An antibody Fv against a GIY-YIG nuclease family protein

The surface covered by this antibody lay across strands and flanking helices of a GIY-YIG nuclease family protein from the Bacteroidota/Chlorobiota group. It mixed aromatic and aliphatic side chains with charged ones. All structures and changes in binding described here were predicted by computation, and none was measured.

Target sequence: MNFVYVLKSQQDGKRYIGLTNNLEKRLRQHNSGKVKSTKNRRPFSLVYYEEFEDRSEAAQREKFFKTGKGREFLNNKLMVL

Starting antibody: VH: EVQLLESGGDLIQPGGSLRLSCAASGVTISVSSMSWVRQAPGKGLEWVSIIELFGKTYYADSVKGRFTISRDNSKNTLYLQMHSLRAEDTAVYYCARFSRNSGLAVWGKGTTVTVSS VL: DIVMTQSPSFLSASVGDRVTITCRASQGILDFLAWYQQKPGKAPKLLIQAVDKLKSGVPSRFSGSGSGTEFTLTISSLQPEDFATYYCQQYLINSFTFGQGTKVEIK

Residues are numbered sequentially along each chain, not by an antibody convention. Antibody residues are marked VH or VL, and unmarked residues belong to the target. At the start, VH CDR-H3 lay against the strand residues Y48, E50 and E51, while CDR-H2 covered L23, E24, L46 and Y49. VL CDR-L1 met K77 and V80 on a helix. Each step was made on, and compared with, the working design, meaning the best found up to then.

The first step, VL I93→S, was predicted to be neutral. This CDR-L3 isoleucine had no consistent contact with the target, and serine only grazed K77 and V80, so little seemed to be at stake. The starting antibody remained the working design.

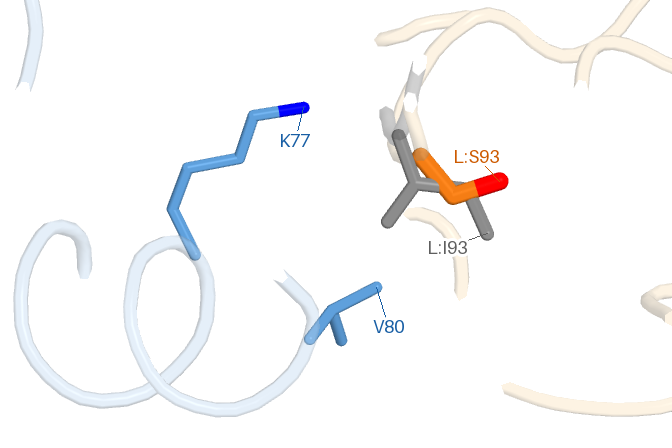
VL I93→S near K77 and V80, with the old side chain in gray, the new one in orange and target residues in blue. Only one of the repeated predictions is pictured each time, with dashes for its possible hydrogen bonds; some don't hold up in repeat predictions, and the text doesn't count them.

VH R100→N brought a large predicted gain and was adopted. Arginine in this CDR-H3 position had rested against Y48. Asparagine kept that contact and added a hydrogen bond to the backbone of Y49. A short amide is well suited to pairing with the exposed backbone of a strand, and the new bond probably accounted for much of the gain.

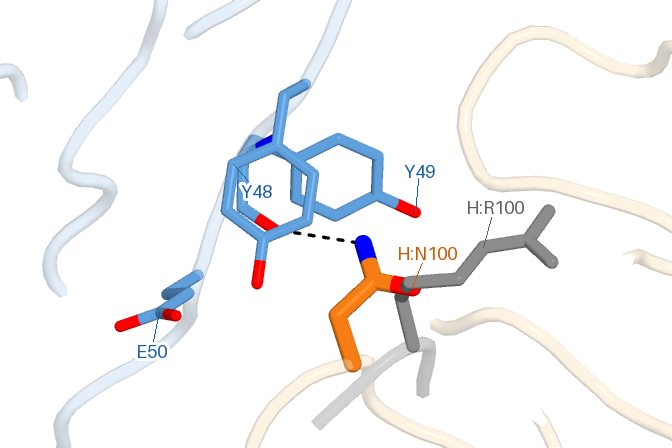
VH R100→N with target residues Y48, Y49 and E50.

With VL L92→F, predicted binding was essentially unchanged. Both CDR-L3 residues made a backbone hydrogen bond to K77 and touched V80. The ring also leaned on K77, and VL F32 came against Y48, but these additions brought no evident benefit, and leucine stayed.

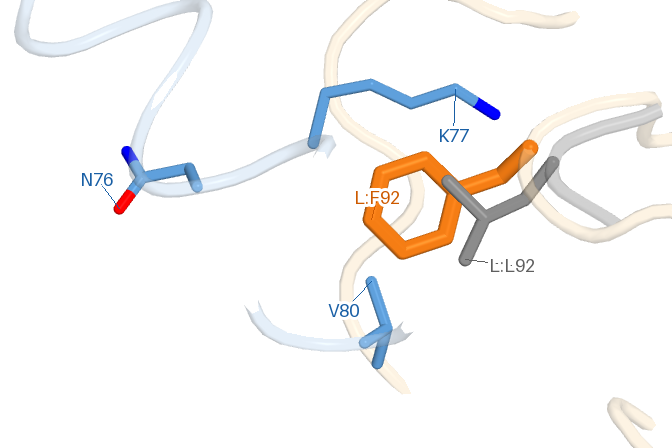
VL L92→F beside N76, K77 and V80.

The pair VH S99→R/VL L30→D gave a predicted loss and was set aside. Arginine lay against E51 as serine had, without forming the salt bridge its charge might suggest. In CDR-L1, leucine had been in contact with N76, which aspartate hardly reached. Poorer packing there was a plausible cause, though the substitutions were not separated.

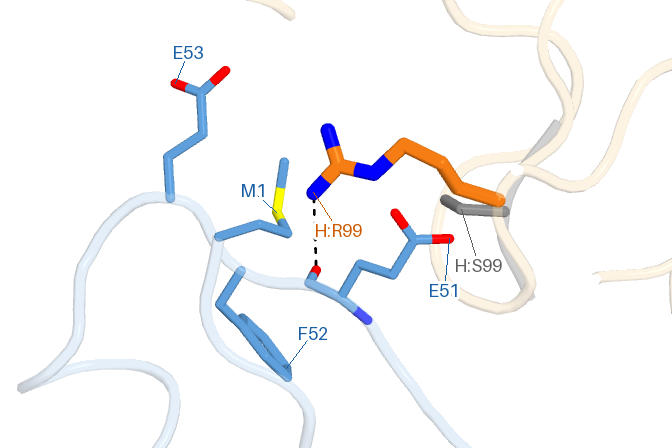
VH S99→R near E51, F52 and E53.

VH N101→V was predicted to be deleterious. In the working design, this CDR-H3 asparagine lay against E50 and hydrogen-bonded to the backbone of E51. Valine touched E50 and F52, but its side chain cannot form hydrogen bonds, and VH S99 also lost contact with E51. Extra nonpolar contact apparently did not replace the amide, which was retained.

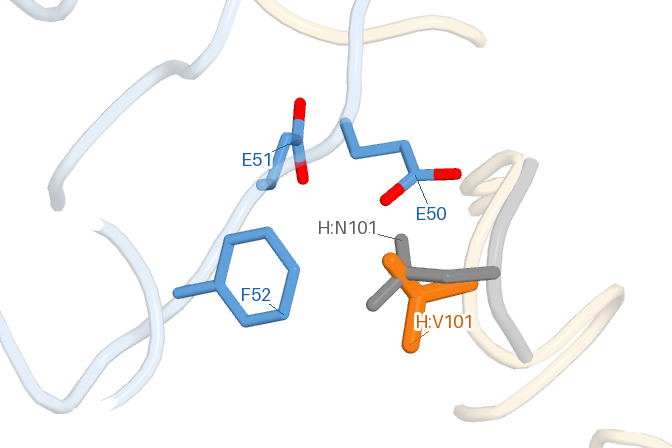
VH N101→V alongside E50, E51 and F52.

A predicted gain followed VH S33→Q/VH L53→I, and both entered the working design. In CDR-H1, the longer glutamine preserved serine's hydrogen bond to Y49 while also packing against that residue. In CDR-H2, isoleucine kept leucine's contact with Y49 but not with L23, and elsewhere VL F32 met Y48. A closer fit around Y49 may have helped, but neither substitution could be credited alone.

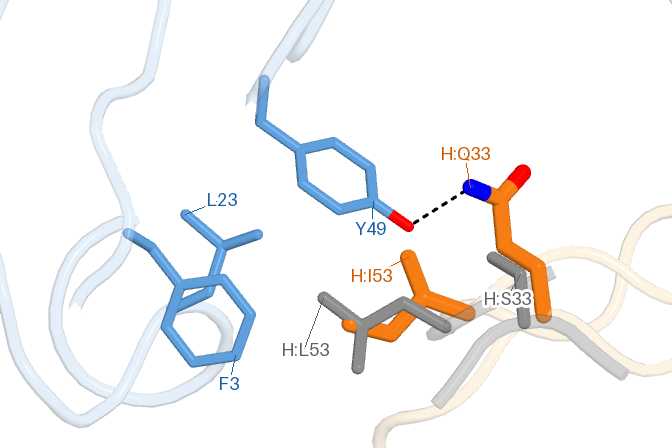
VH S33→Q/VH L53→I with F3, L23 and Y49.

VH A105→I/VL N94→R was predicted to be beneficial, and the pair was carried forward. The CDR-H3 isoleucine just brushed E51, where alanine had made no lasting contact, and neither residue at VL 94 in CDR-L3 engaged the target. VH I53 reached F3, while VH N100 and VL F32 slipped off Y48. These contacts did not explain the gain, which may have been indirect.

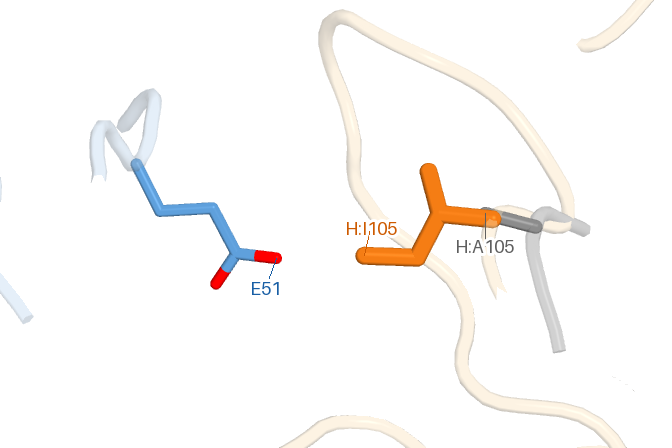
VH A105→I next to E51.

The next step, VH N101→I/VL F32→Y, produced a large predicted loss and was discarded. The complex could no longer be modelled with confidence, leaving the new contacts unknown. Gone were the amide that had bonded to the E51 backbone and the purely nonpolar CDR-L1 ring that had lain against F73 and K77. The earlier valine result cast suspicion on the isoleucine, without clearing the tyrosine.

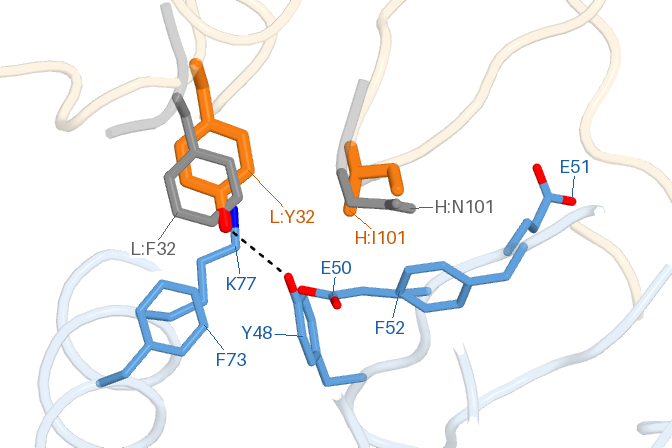
VH N101→I/VL F32→Y, with target residues including E50, E51, F73 and K77.

For VH F54→D the prediction was a loss. This CDR-H2 phenylalanine had nestled against L23, E24, L27 and L46, whereas aspartate made no sustained contact. A small carboxylate is a poor match for a patch of leucines bordered by a glutamate. VH N100 regained Y48, evidently without making up the difference, and phenylalanine was kept.

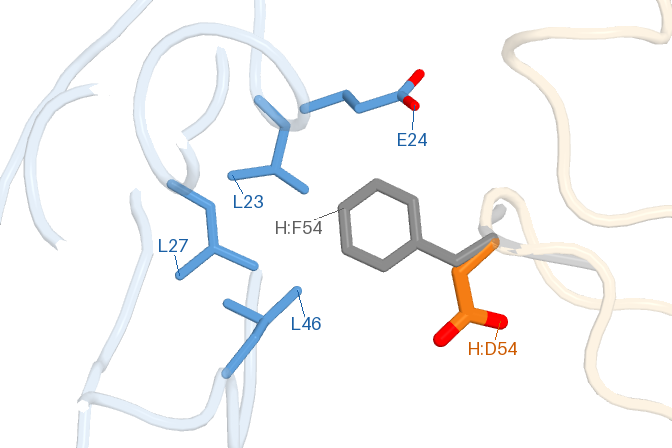
VH F54→D facing L23, E24, L27 and L46.

VL L30→Y/VL F32→M, both in CDR-L1, was predicted to be deleterious and was not kept. Tyrosine touched F73 and hydrogen-bonded to N76, replacing leucine's packing on N76 and K77. Methionine held phenylalanine's contact with F73 but not with K77. VL L92 also lost its packing on K77 and V80, and VH I53 left F3, although VH N100 met Y48. A looser hold on the helix may have outweighed the new bond.

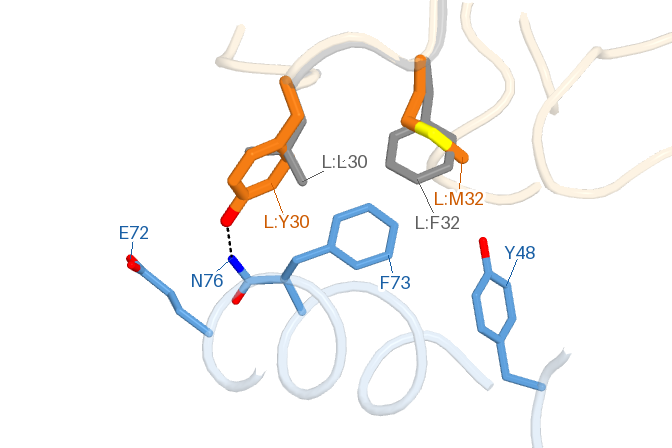
VL L30→Y/VL F32→M near Y48, F73 and N76.

VH R97→A/VL D31→W led to a large predicted loss, and the working design stood. No reliable model of the complex emerged. The CDR-H3 arginine had formed a salt bridge with E51, which alanine cannot do, and bulky tryptophan replaced a CDR-L1 aspartate that by then only skimmed F73. Either the missing charge pair or the added bulk could have been responsible.

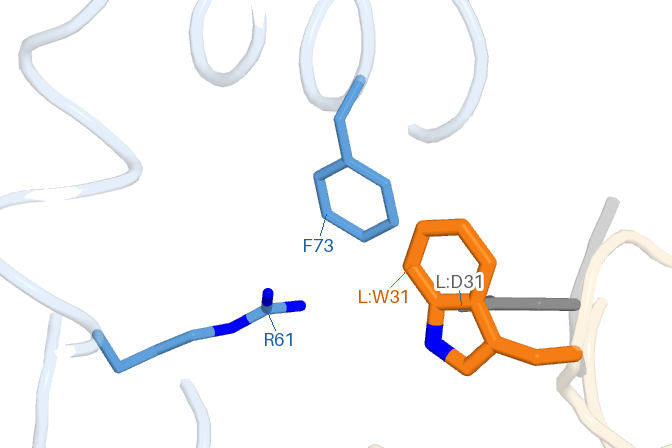
VL D31→W with R61 and F73.

The combination VH F54→Y/VL D31→P resulted in a predicted loss and was dropped. Tyrosine still lay against E24, L27 and L46, and it traded packing on L23 for hydrogen bonds to the backbone of L23 and E24. Proline pressed more firmly on F73 than aspartate had, and VH N100 touched Y48, but VL L30 came away from N76 and K77. The hydroxyl may have suited the leucine patch poorly, or proline may have distorted CDR-L1.

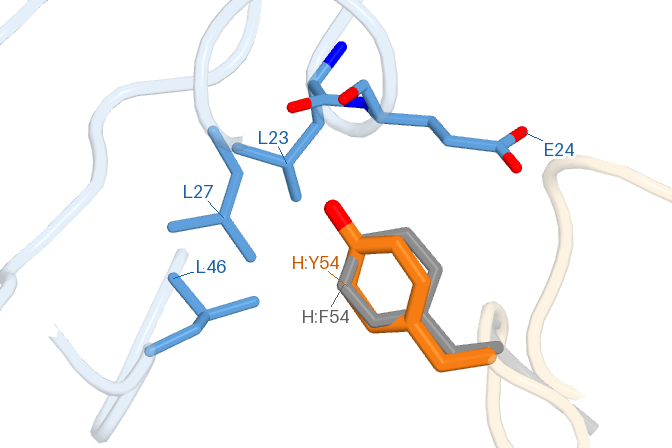
VH F54→Y against L23, E24, L27 and L46.

VL L92→W yielded a predicted gain and joined the working design. Tryptophan preserved the backbone hydrogen bond to K77 and the packing on K77 and V80, while extending to F73 and N76. Around it, VL L30 moved from N76 to F73 and VH N100 returned to Y48, although VH I53 left F3 and VH F54 left L23. Since phenylalanine had been neutral here, the benefit probably came from the indole's greater reach along the helix.

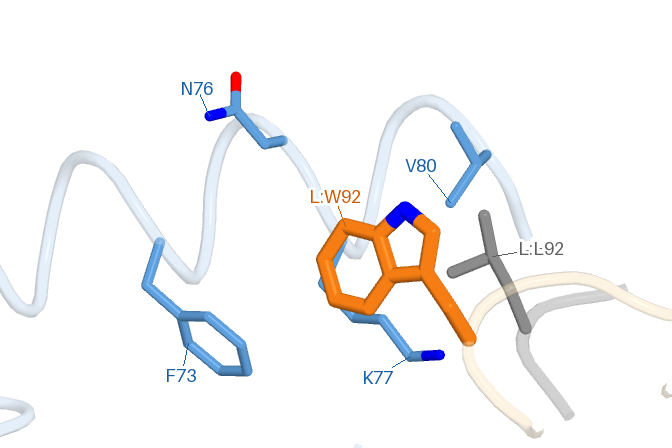
VL L92→W with F73, N76, K77 and V80.

VH N100→D was predicted to be strongly deleterious. Aspartate still touched Y48, but the hydrogen bond to the Y49 backbone disappeared, as did the contact of VL L30 with F73. The two side chains are nearly the same shape, yet only asparagine can donate a hydrogen bond, suggesting that the site needed a donor. Asparagine stayed in place.

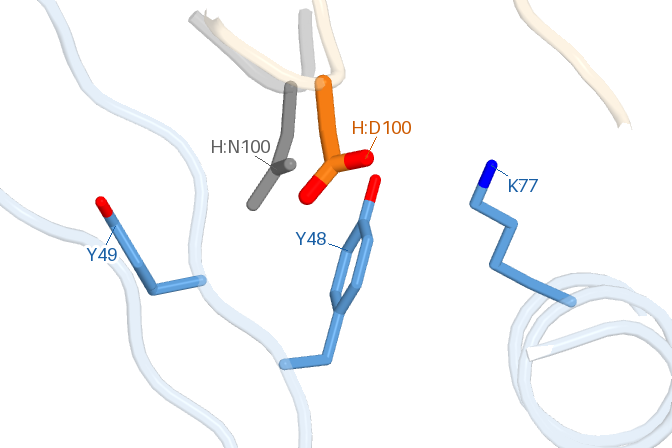
VH N100→D near Y48, Y49 and K77.

The same exchange one position along, VH N101→D, caused a large predicted loss and was rejected. Contact with E50 and the hydrogen bond to the E51 backbone both survived, and only VH S99 lost its packing on E51. The contacts alone hardly explained so large an effect. Repulsion between the new carboxylate and the glutamates E50 and E51 was a likely reason.

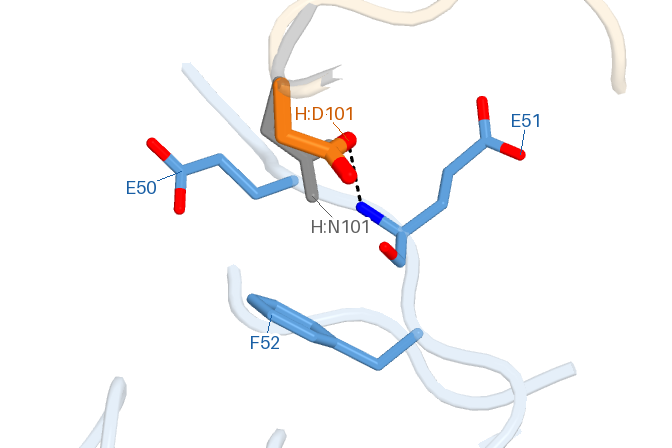
VH N101→D beside E50, E51 and F52.

A large loss was predicted for VH N101→Q, leaving the working design unchanged. Glutamine offered the same neutral amide on a chain one methylene longer. It touched E50 and F52 but missed the E51 backbone. Together with the other variants, this suggested that the position required both asparagine's chemistry and its length.

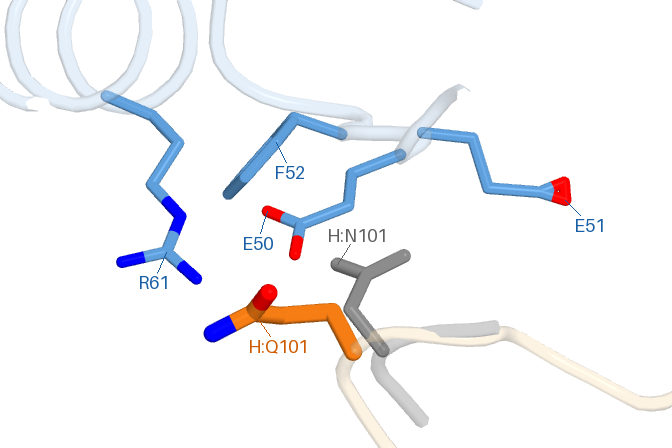
VH N101→Q with E50, E51, F52 and R61.

VH Q33→W/VL I93→L was predicted to be strongly deleterious and was not taken up. Tryptophan lay against Y48 and Y49 but gave up glutamine's hydrogen bond to Y49, while leucine touched V80 just as isoleucine now did. VH T28 and VH V31 engaged E24, but VH I53 left Y49, VH F54 left L27 and VL L30 left F73. The bulky indole may have pushed the loops out of register, although it was not tested alone.

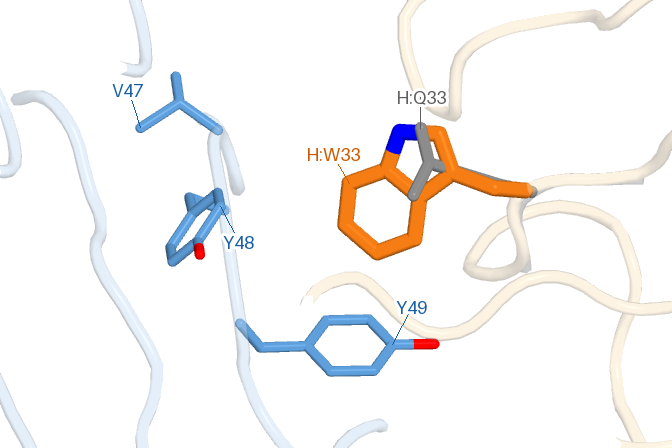
VH Q33→W near V47, Y48 and Y49.

VH N100→Y/VL W92→F gave a predicted loss and was set aside. Tyrosine packed against Y48 and Y49 without asparagine's bond to the Y49 backbone. Phenylalanine held K77 and V80 but fell short of F73 and N76, while VL F32 picked up K77. Each substitution removed a feature linked to an earlier gain, so both may have contributed.

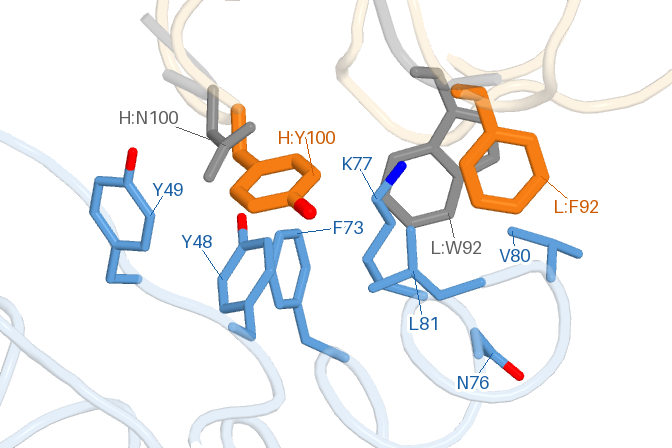
VH N100→Y/VL W92→F, with target residues including Y48, Y49, F73, N76, K77 and V80.

The best design overall therefore carried VH S33→Q/L53→I/R100→N/A105→I and VL L92→W/N94→R. It showed a large predicted gain over the starting antibody, and its interface was modelled with confidence.

Final antibody: VH: EVQLLESGGDLIQPGGSLRLSCAASGVTISVSQMSWVRQAPGKGLEWVSIIEIFGKTYYADSVKGRFTISRDNSKNTLYLQMHSLRAEDTAVYYCARFSNNSGLIVWGKGTTVTVSS VL: DIVMTQSPSFLSASVGDRVTITCRASQGILDFLAWYQQKPGKAPKLLIQAVDKLKSGVPSRFSGSGSGTEFTLTISSLQPEDFATYYCQQYWIRSFTFGQGTKVEIK

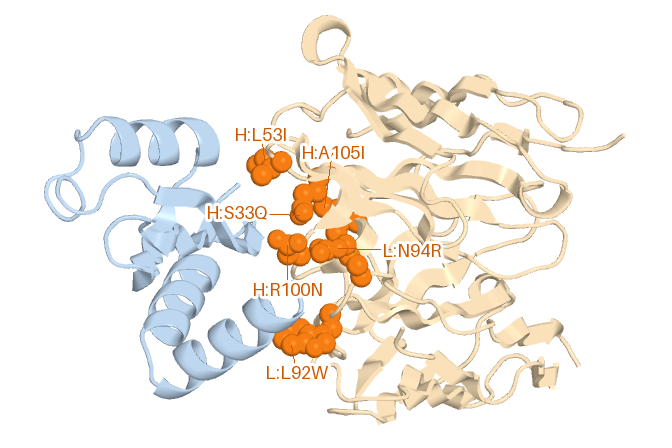
The whole final complex, with the target in pale blue, the antibody in pale orange and side chains that differ from the start as orange spheres.

Along the target's strand, the predictions favored short, neutral amides at VH 100 and VH 101, hydrogen-bonded to the backbone of Y49 and E51. Aspartate fared badly at both, and neither a longer amide nor a branched hydrophobe could stand in at VH 101. VH Q33 and VH I53, favored as a pair, enclosed the Y49 side chain. VH R97 paired with E51 and VL K53 with E57, though neither salt bridge was tested alone.

On the flanks, the predictions favored hydrophobic cover: phenylalanine at VH 54 for the patch around L27 and L46, and tryptophan at VL 92 spanning F73, N76, K77 and V80, with VL L30 and VL F32 against F73. They argued against carboxylates near the strand's glutamates or the leucine patch, and against giving up a well-placed hydrogen bond for extra bulk.